User: The target is ribosomal silencing factor RsfS from Thermotogota: MDGNIREIVKILYDKEAADIVLLDVSEVSNLTSYFVIATANSDPHMEALRDGILDFLEKHNVPVIYYDKGKGYDWMVIDCGYFIVHIFSNRGREFYALEDLWLNAKRYDVEEIISL

The starting nanobody, numbered sequentially along its chain, is: QVQLQESGGGLVQAGGSLRLSCAASGSLDGVIAMGWYRQAPGKEREFVAGINKRDITIYADSVKGRFTISRDNAKNTVYLQMNSLKPEDTAVYYCAVLKYSRDSTGRNVHGDYNYWGQGTQVTVSS

This is the structural model for those sequences.
Amino acid sequence: MDGNIREIVKILYDKEAADIVLLDVSEVSNLTSYFVIATANSDPHMEALRDGILDFLEKHNVPVIYYDKGKGYDWMVIDCGYFIVHIFSNRGREFYALEDLWLNAKRYDVEEIISL
Amino acid sequence: QVQLQESGGGLVQAGGSLRLSCAASGSLDGVIAMGWYRQAPGKEREFVAGINKRDITIYADSVKGRFTISRDNAKNTVYLQMNSLKPEDTAVYYCAVLKYSRDSTGRNVHGDYNYWGQGTQVTVSS
């Protein structure tokens, strides 16, 4: 497992994001290799998660292809090429149900990633 | 590629009802949701209603309680039942699909519907 992805999961965990999931889609998708998926409980929380991840990426020179800069998203994205971070509101997590598109992907829960 | 064909638009008096239909065809793998948008003259296109594969629905505040979105999974068709129509509902109604994709700039779909029909006119007379 990539160290950058592990640290991003730890940032999400430490900032109390809900339902943190890592999907390895490398064998079932040609779009990317990993999805990091989490739920924020408010707009300020979602912005704090995004900004914390962006700060980490900048400090460690991880390229960012695209990220959502605005406010009020139900589905926010940070695209780093070989992995993509998806942050949902509660409503967005339920409606978009992104995991359902890749039920065959290898899934890791936060405990598996950070070895609590 | 996803193709969308709307039908059911027309002229109706205020207080009346219409039912719009949208048939989807083509490559439907990766579809997250289907929905309806509308655009009145001189205004930006606005979200009306959406439905996912689990039949969870969302509505714009302006149509809640009057409009109902539904789908027929076997026919890949989504419907918009529009009741208690008002002159303010006059618009071109577009069927839209949200399919997960990563566009040519690396940007993901993030709630922005990315396949669109040609639209059907709904006119509500006072």

Expert: Every structure and binding effect here is a computed prediction, presumably a reasonable guess, but not a measurement.

User: The binder's L98, in CDR3, rests against the target's Y96. Is there any binding benefit from L98->V?

Expert: None. It's a predicted liability. Valine only grazes Y96, probably because it is too short to reach the ring as leucine does. The starting design remains the parent, the design on which the next mutant is built.

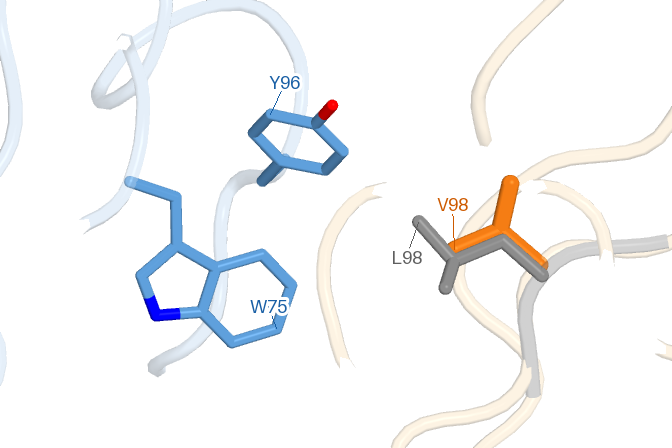
L98->V beside target W75 and Y96, with the old side chain gray, the new one orange and target residues blue. Throughout, dashed lines are the polar contacts of just the one model drawn; a bond that most other predictions lack is treated as absent in the text.

User: In the binder's CDR2, G50 lightly brushes target F95 and I58 packs against it. What is the impact of G50->W/I58->Y on binding strength?

Expert: Predicted binding strength is about the same, so the parent stays. W50 now lies against F95, while Y58 has no lasting contact. The binder shifts, with CDR3 gaining contacts to target D74, V77 and I84 and losing some to Y66, D68 and W75. Gains and losses may cancel.

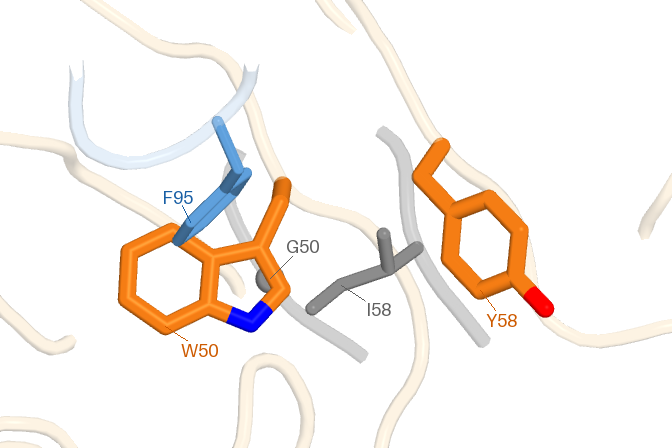
G50->W/I58->Y with target F95.

User: G30 in CDR1 just skims target L101. Would G30->L make a stronger or a weaker candidate?

Expert: Stronger, the prediction suggests. Leucine nestles against target L101 and W102, likely covering a hydrophobic patch that glycine, with no side chain, leaves open. This mutant becomes the parent.

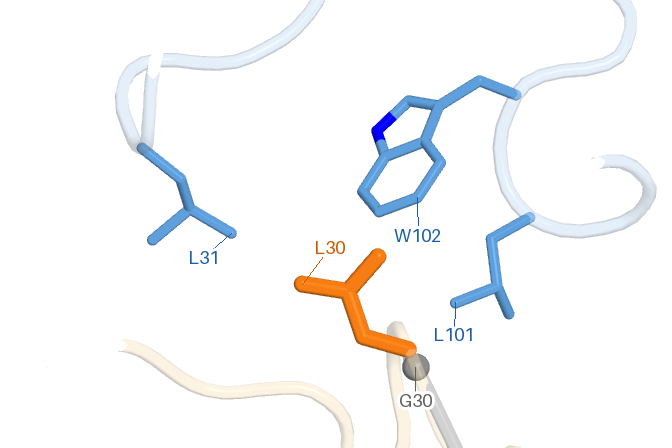
G30->L with target L31, L101 and W102.

User: R107 in CDR3 leans on target Y66 and hydrogen-bonds to it. What is your best estimate: does R107->M strengthen, weaken or preserve binding?

Expert: It preserves it, by this estimate. Methionine finds no stable partner on the target, which suggests that the Y66 contact is worth little in this parent. The substitution is not kept.

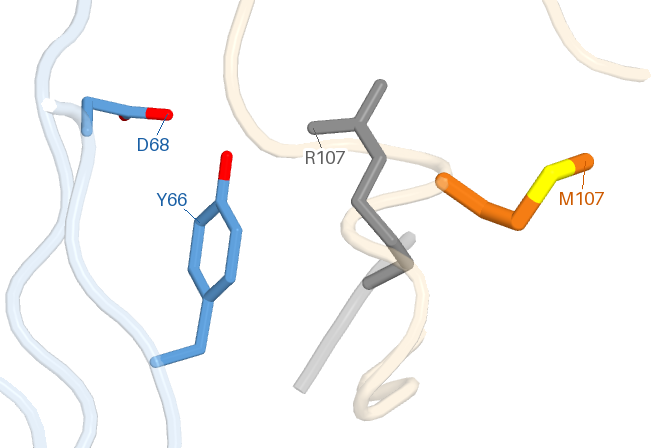
R107->M with target Y66 and D68.

User: N52 in CDR2 touches target F95 and hydrogen-bonds to its backbone, while S104 in CDR3 has no regular contact. Could N52->L/S104->N weaken the interaction?

Expert: Yes, it is predicted to weaken it greatly. The mutant cannot be placed on the target with confidence, so its contacts are unknown. Leucine's side chain cannot replace asparagine's hydrogen bond, a plausible cause, but the two substitutions cannot be separated. The parent stays.

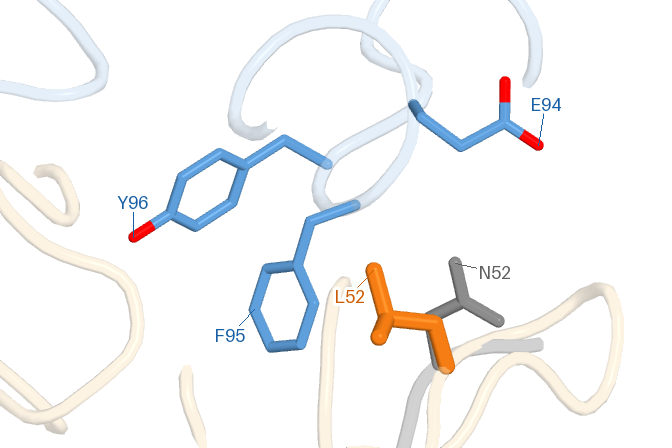
N52->L with target E94, F95 and Y96.

User: Y100 in CDR3 sits among target L31, F35, W75, H86, L98, L101 and W102, and hydrogen-bonds to H86. Does binding benefit from Y100->T?

Expert: No, it's a large predicted liability. Threonine keeps only glancing contact with target L31 and L101. This mostly hydrophobic pocket seems to need a large ring to fill it, and threonine, though it also has a hydroxyl, is too short to bring it to H86. Y100 stays.

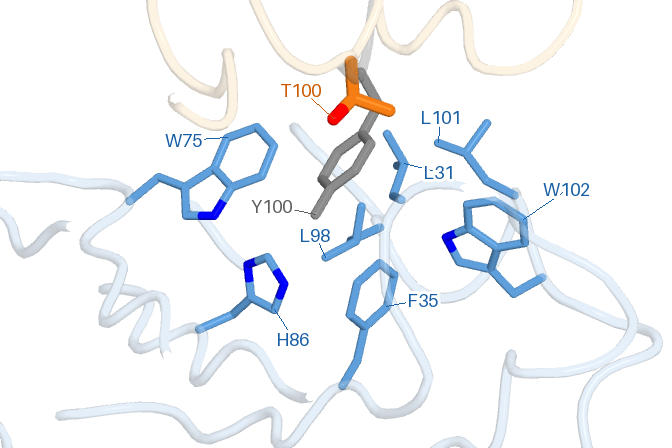
Y100->T with target L31, F35, W75, H86, L98, L101 and W102.

User: A33 in CDR1 contacts target F95. How does A33->V affect binding strength?

Expert: Predicted binding strength increases. Valine has the same partner, F95, so its extra methyl groups presumably fit more snugly against the ring. It joins L30 in the parent, whose modelled CDR3 also engages more of the target.

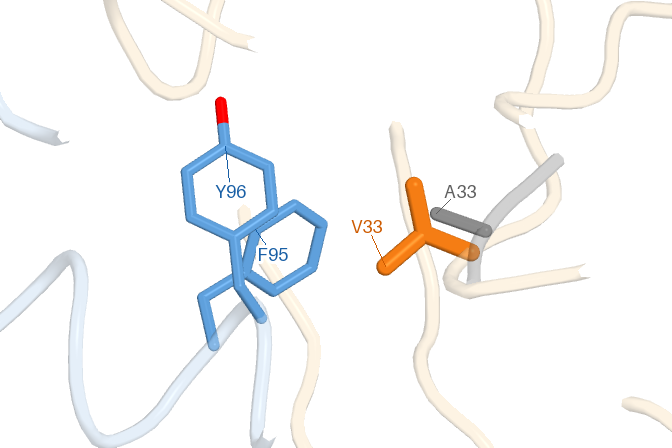
A33->V with target F95 and Y96.

User: The binder's R102 now forms a salt bridge with target D79, hydrogen-bonds to the backbones of L31 and G81, and touches both of those and I84. The binder's R107 hydrogen-bonds to target Y66, forms a salt bridge with D68, rests on Y73 and pairs backbone to backbone with D74 and W75. Is R102->Q/R107->M a stronger or a weaker candidate?

Expert: Much weaker, as modelled. Q102 retains only packing with L31, and M107 only with Y66. The binder shifts and its Y100 loses target L31 and H86, although its L30 and H110 gain contacts. Losing both salt bridges is a likely cause. R107->M is neutral in the earlier parent, but R107 does less there, so R102->Q cannot take all the blame. Both arginines stay.

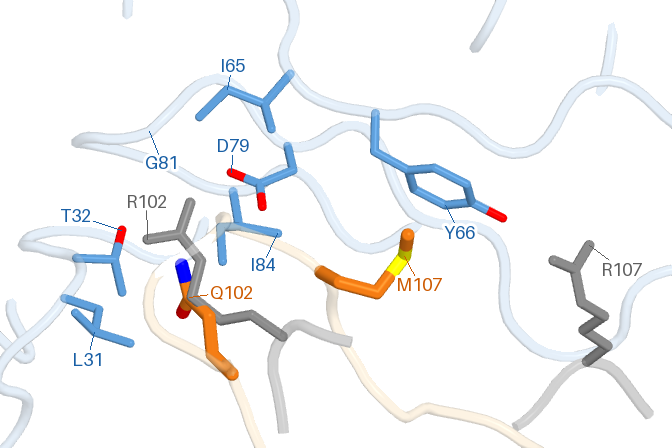
R102->Q/R107->M with target residues including L31, Y66, D79, G81 and I84.

User: With R107 still engaging target Y66, D68 and Y73 through W75, would you estimate that R107->W strengthens, weakens or preserves binding?

Expert: It weakens it sharply, by this estimate. Tryptophan lies against target Y66, V77, D79 and I84, but the salt bridge and backbone pairing vanish. The binder's neighbouring N108 and V109 also lose their backbone hydrogen bonds to target Y96 and D74. The new packing apparently cannot make up for loosening this stretch of loop, and the parent stays.

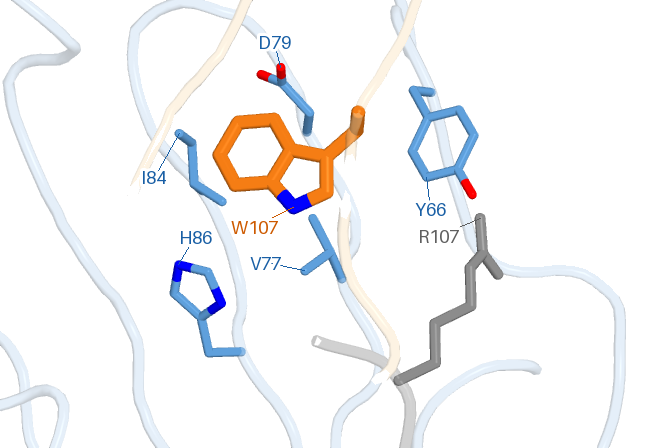
R107->W with target Y66, V77, D79, I84 and H86, the parent overlaid on the new pose.

User: In CDR2, G50 only skims target F95, and I56 lies against E94. Could G50->K/I56->R weaken the interaction?

Expert: Yes, a large loss is predicted, even though K50 packs against F95 and R56 adds a salt bridge to E94. Despite some new packing elsewhere, the binder loses N52's hydrogen bond to the E94 backbone, R102's contact with I84 and R107's pairing with D74. Putting a charge beside hydrophobic F95 may be costly, but neither substitution is isolated. Neither is kept.

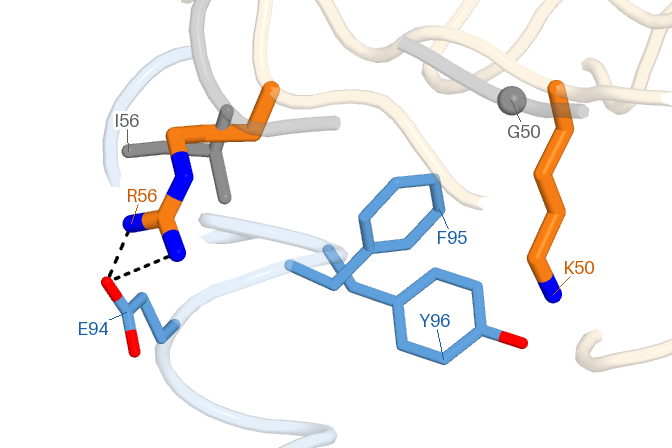
G50->K/I56->R with target E94, F95 and Y96.

User: Back at R107, with its salt bridge to target D68 and bonds to Y66, D74 and W75, is there any benefit from R107->K?

Expert: None; predicted binding falls. Lysine makes no persistent contact, and the binder's N108 and V109 again lose their backbone hydrogen bonds. Positive charge alone seems insufficient in this parent, where arginine's broad, flat guanidinium group may help seat the loop. R107 stays.

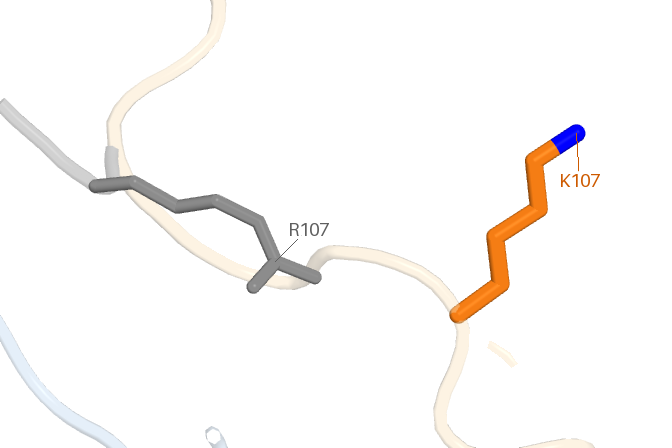
R107->K, the parent overlaid on the new pose, with no target residue near enough to draw.

User: The binder's I56 touches target E94, and its S104 has no consistent partner. What does I56->V/S104->I do to binding strength?

Expert: Computed binding strength increases. V56 contacts both E94 and F95, and I104 reaches target W75. The binder's V33 and R107 gain contact with target Y96, and its T105 with Y66, while I32 loses L101 and Y100 loses its hydrogen bond to H86. Better hydrophobic coverage of the target's aromatic rings may explain the gain, though the credit belongs to the pair. Both enter the parent.

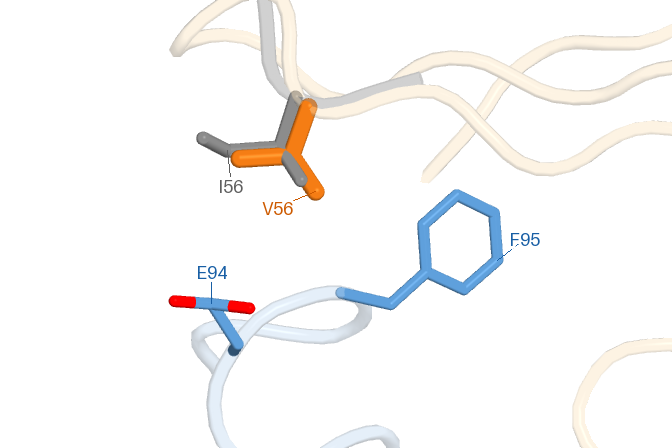
I56->V with target E94 and F95.

User: The backbone of G106 in CDR3 hydrogen-bonds to target D68. Would G106->Y be a stronger or a weaker candidate?

Expert: Weaker, according to the prediction. Tyrosine loses that bond and settles on nothing else. The binder's I104 also leaves target W75, and its V33 and R107 leave Y96. A bulky ring may disturb a loop shape that glycine accommodates easily. G106 stays.

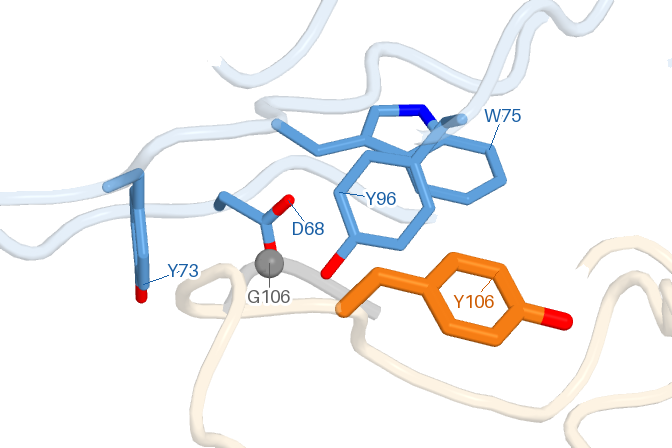
G106->Y with target D68, Y73, W75 and Y96.

User: V109 in CDR3 touches target D74, R91 and F95, and its backbone hydrogen-bonds to D74. Do you expect V109->Y to strengthen, weaken or preserve binding?

Expert: It is expected to preserve it. Tyrosine keeps the backbone bond and the R91 contact but gives up the other packing, while the binder's I58 picks up R91. The backbone may matter more here than the side chain. The parent is unchanged.

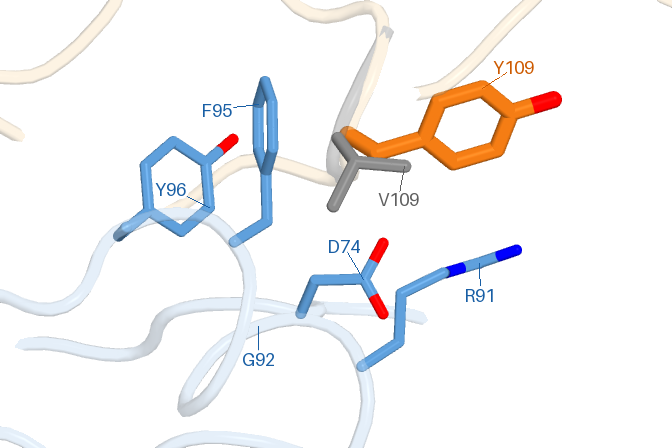
V109->Y with target D74, R91, G92, F95 and Y96.

User: In this parent, L30 rests on target W102. Could L30->M weaken the interaction?

Expert: Unlikely; predicted binding stays similar. Methionine touches both L101 and W102, and either hydrophobic side chain seems to cover the patch adequately. The parent keeps L30.

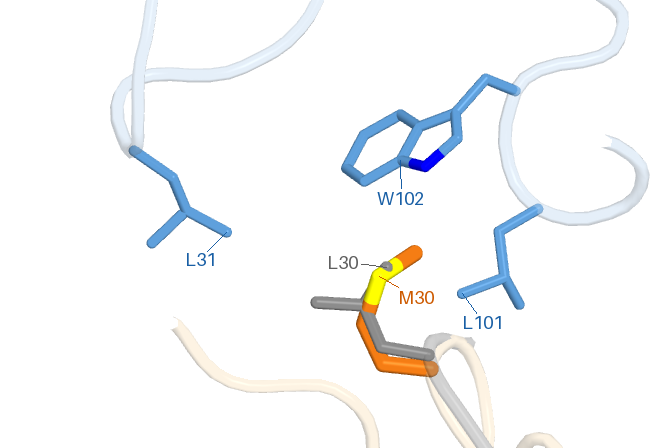
L30->M with target L31, L101 and W102.

User: The binder's G106 bonds through its backbone to target D68. Its R107 pairs with the backbones of D74 and W75 and now lies against W75 and Y96. Is there any benefit from G106->F/R107->Q?

Expert: No, the pair is a predicted liability and is dropped. The backbone bonds survive, F106 packs against target D68 and Y73, and the binder's N108 gains a hydrogen bond to G72. However, Q107 does not reach Y96, and the binder's V33 loses it too. Uncovering Y96 may contribute, but the contacts do not clearly explain the loss or single out either substitution.

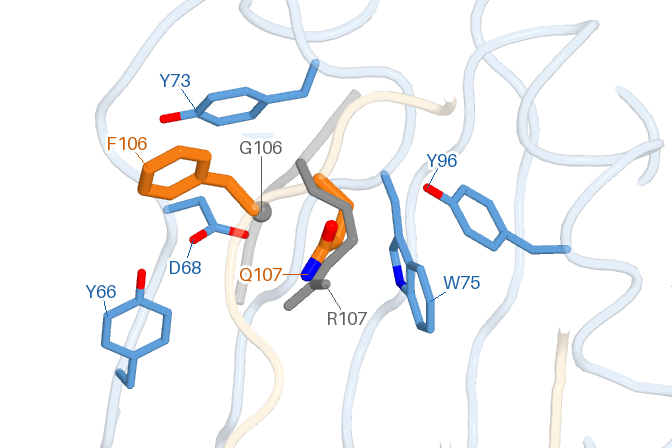
G106->F/R107->Q with target Y66, D68, Y73, W75 and Y96.

User: The binder's L98 still sits against target Y96. What is the impact of L98->S?

Expert: Predicted binding strength decreases greatly. Serine has no sustained contact, and the binder's I104 comes away from target W75. Together with the milder loss for valine, this suggests that the position needs both reach and hydrophobicity. L98 stays.

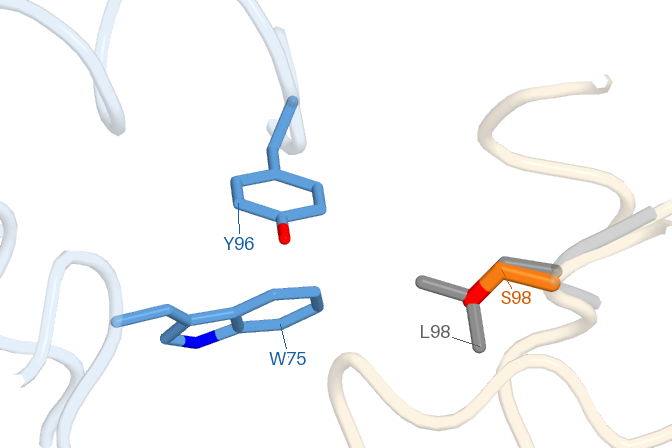
L98->S with target W75 and Y96.

User: Which design is best overall?

Expert: The one carrying G30->L/A33->V/I56->V/S104->I. It is predicted to bind far better than the starting nanobody, and its interface is modelled with confidence. Its sequence is: QVQLQESGGGLVQAGGSLRLSCAASGSLDLVIVMGWYRQAPGKEREFVAGINKRDVTIYADSVKGRFTISRDNAKNTVYLQMNSLKPEDTAVYYCAVLKYSRDITGRNVHGDYNYWGQGTQVTVSS

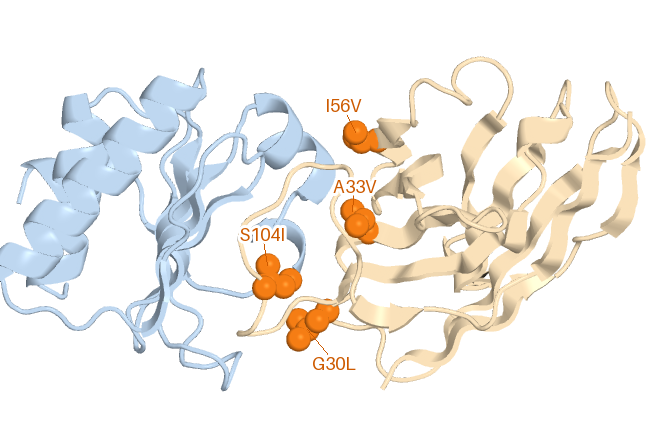
The final complex, with the target pale blue, the binder pale orange and side chains that differ from the start as orange spheres.

User: What does this target want from a binder?

Expert: The predictions favor hydrophobic cover for its aromatic residues. That means a large ring at binder position 100, in the pocket lined by target F35, W75 and W102, and leucine at 98 against Y96. Leucine or methionine suits position 30 beside W102, and valine suits 33 on F95. The binder's V56 and I104 are favored as a pair, reaching F95 and W75.

Around that core, they favor keeping the binder's polar anchors: N52 on the backbone of target E94 and F95, and R102 at D79, though both inferences rest on double mutants. Binder residues 106 to 109 hold on largely through backbone hydrogen bonds, with glycine preferred at 106, arginine at 107 once the loop is seated, and some latitude at 109.

They disfavor shorter or small polar side chains at 98 and 100, an aromatic ring at 106, lysine or tryptophan at 107, and positive charges added together at 50 and 56. A new contact is no guarantee of better predicted binding when it comes at the cost of existing ones.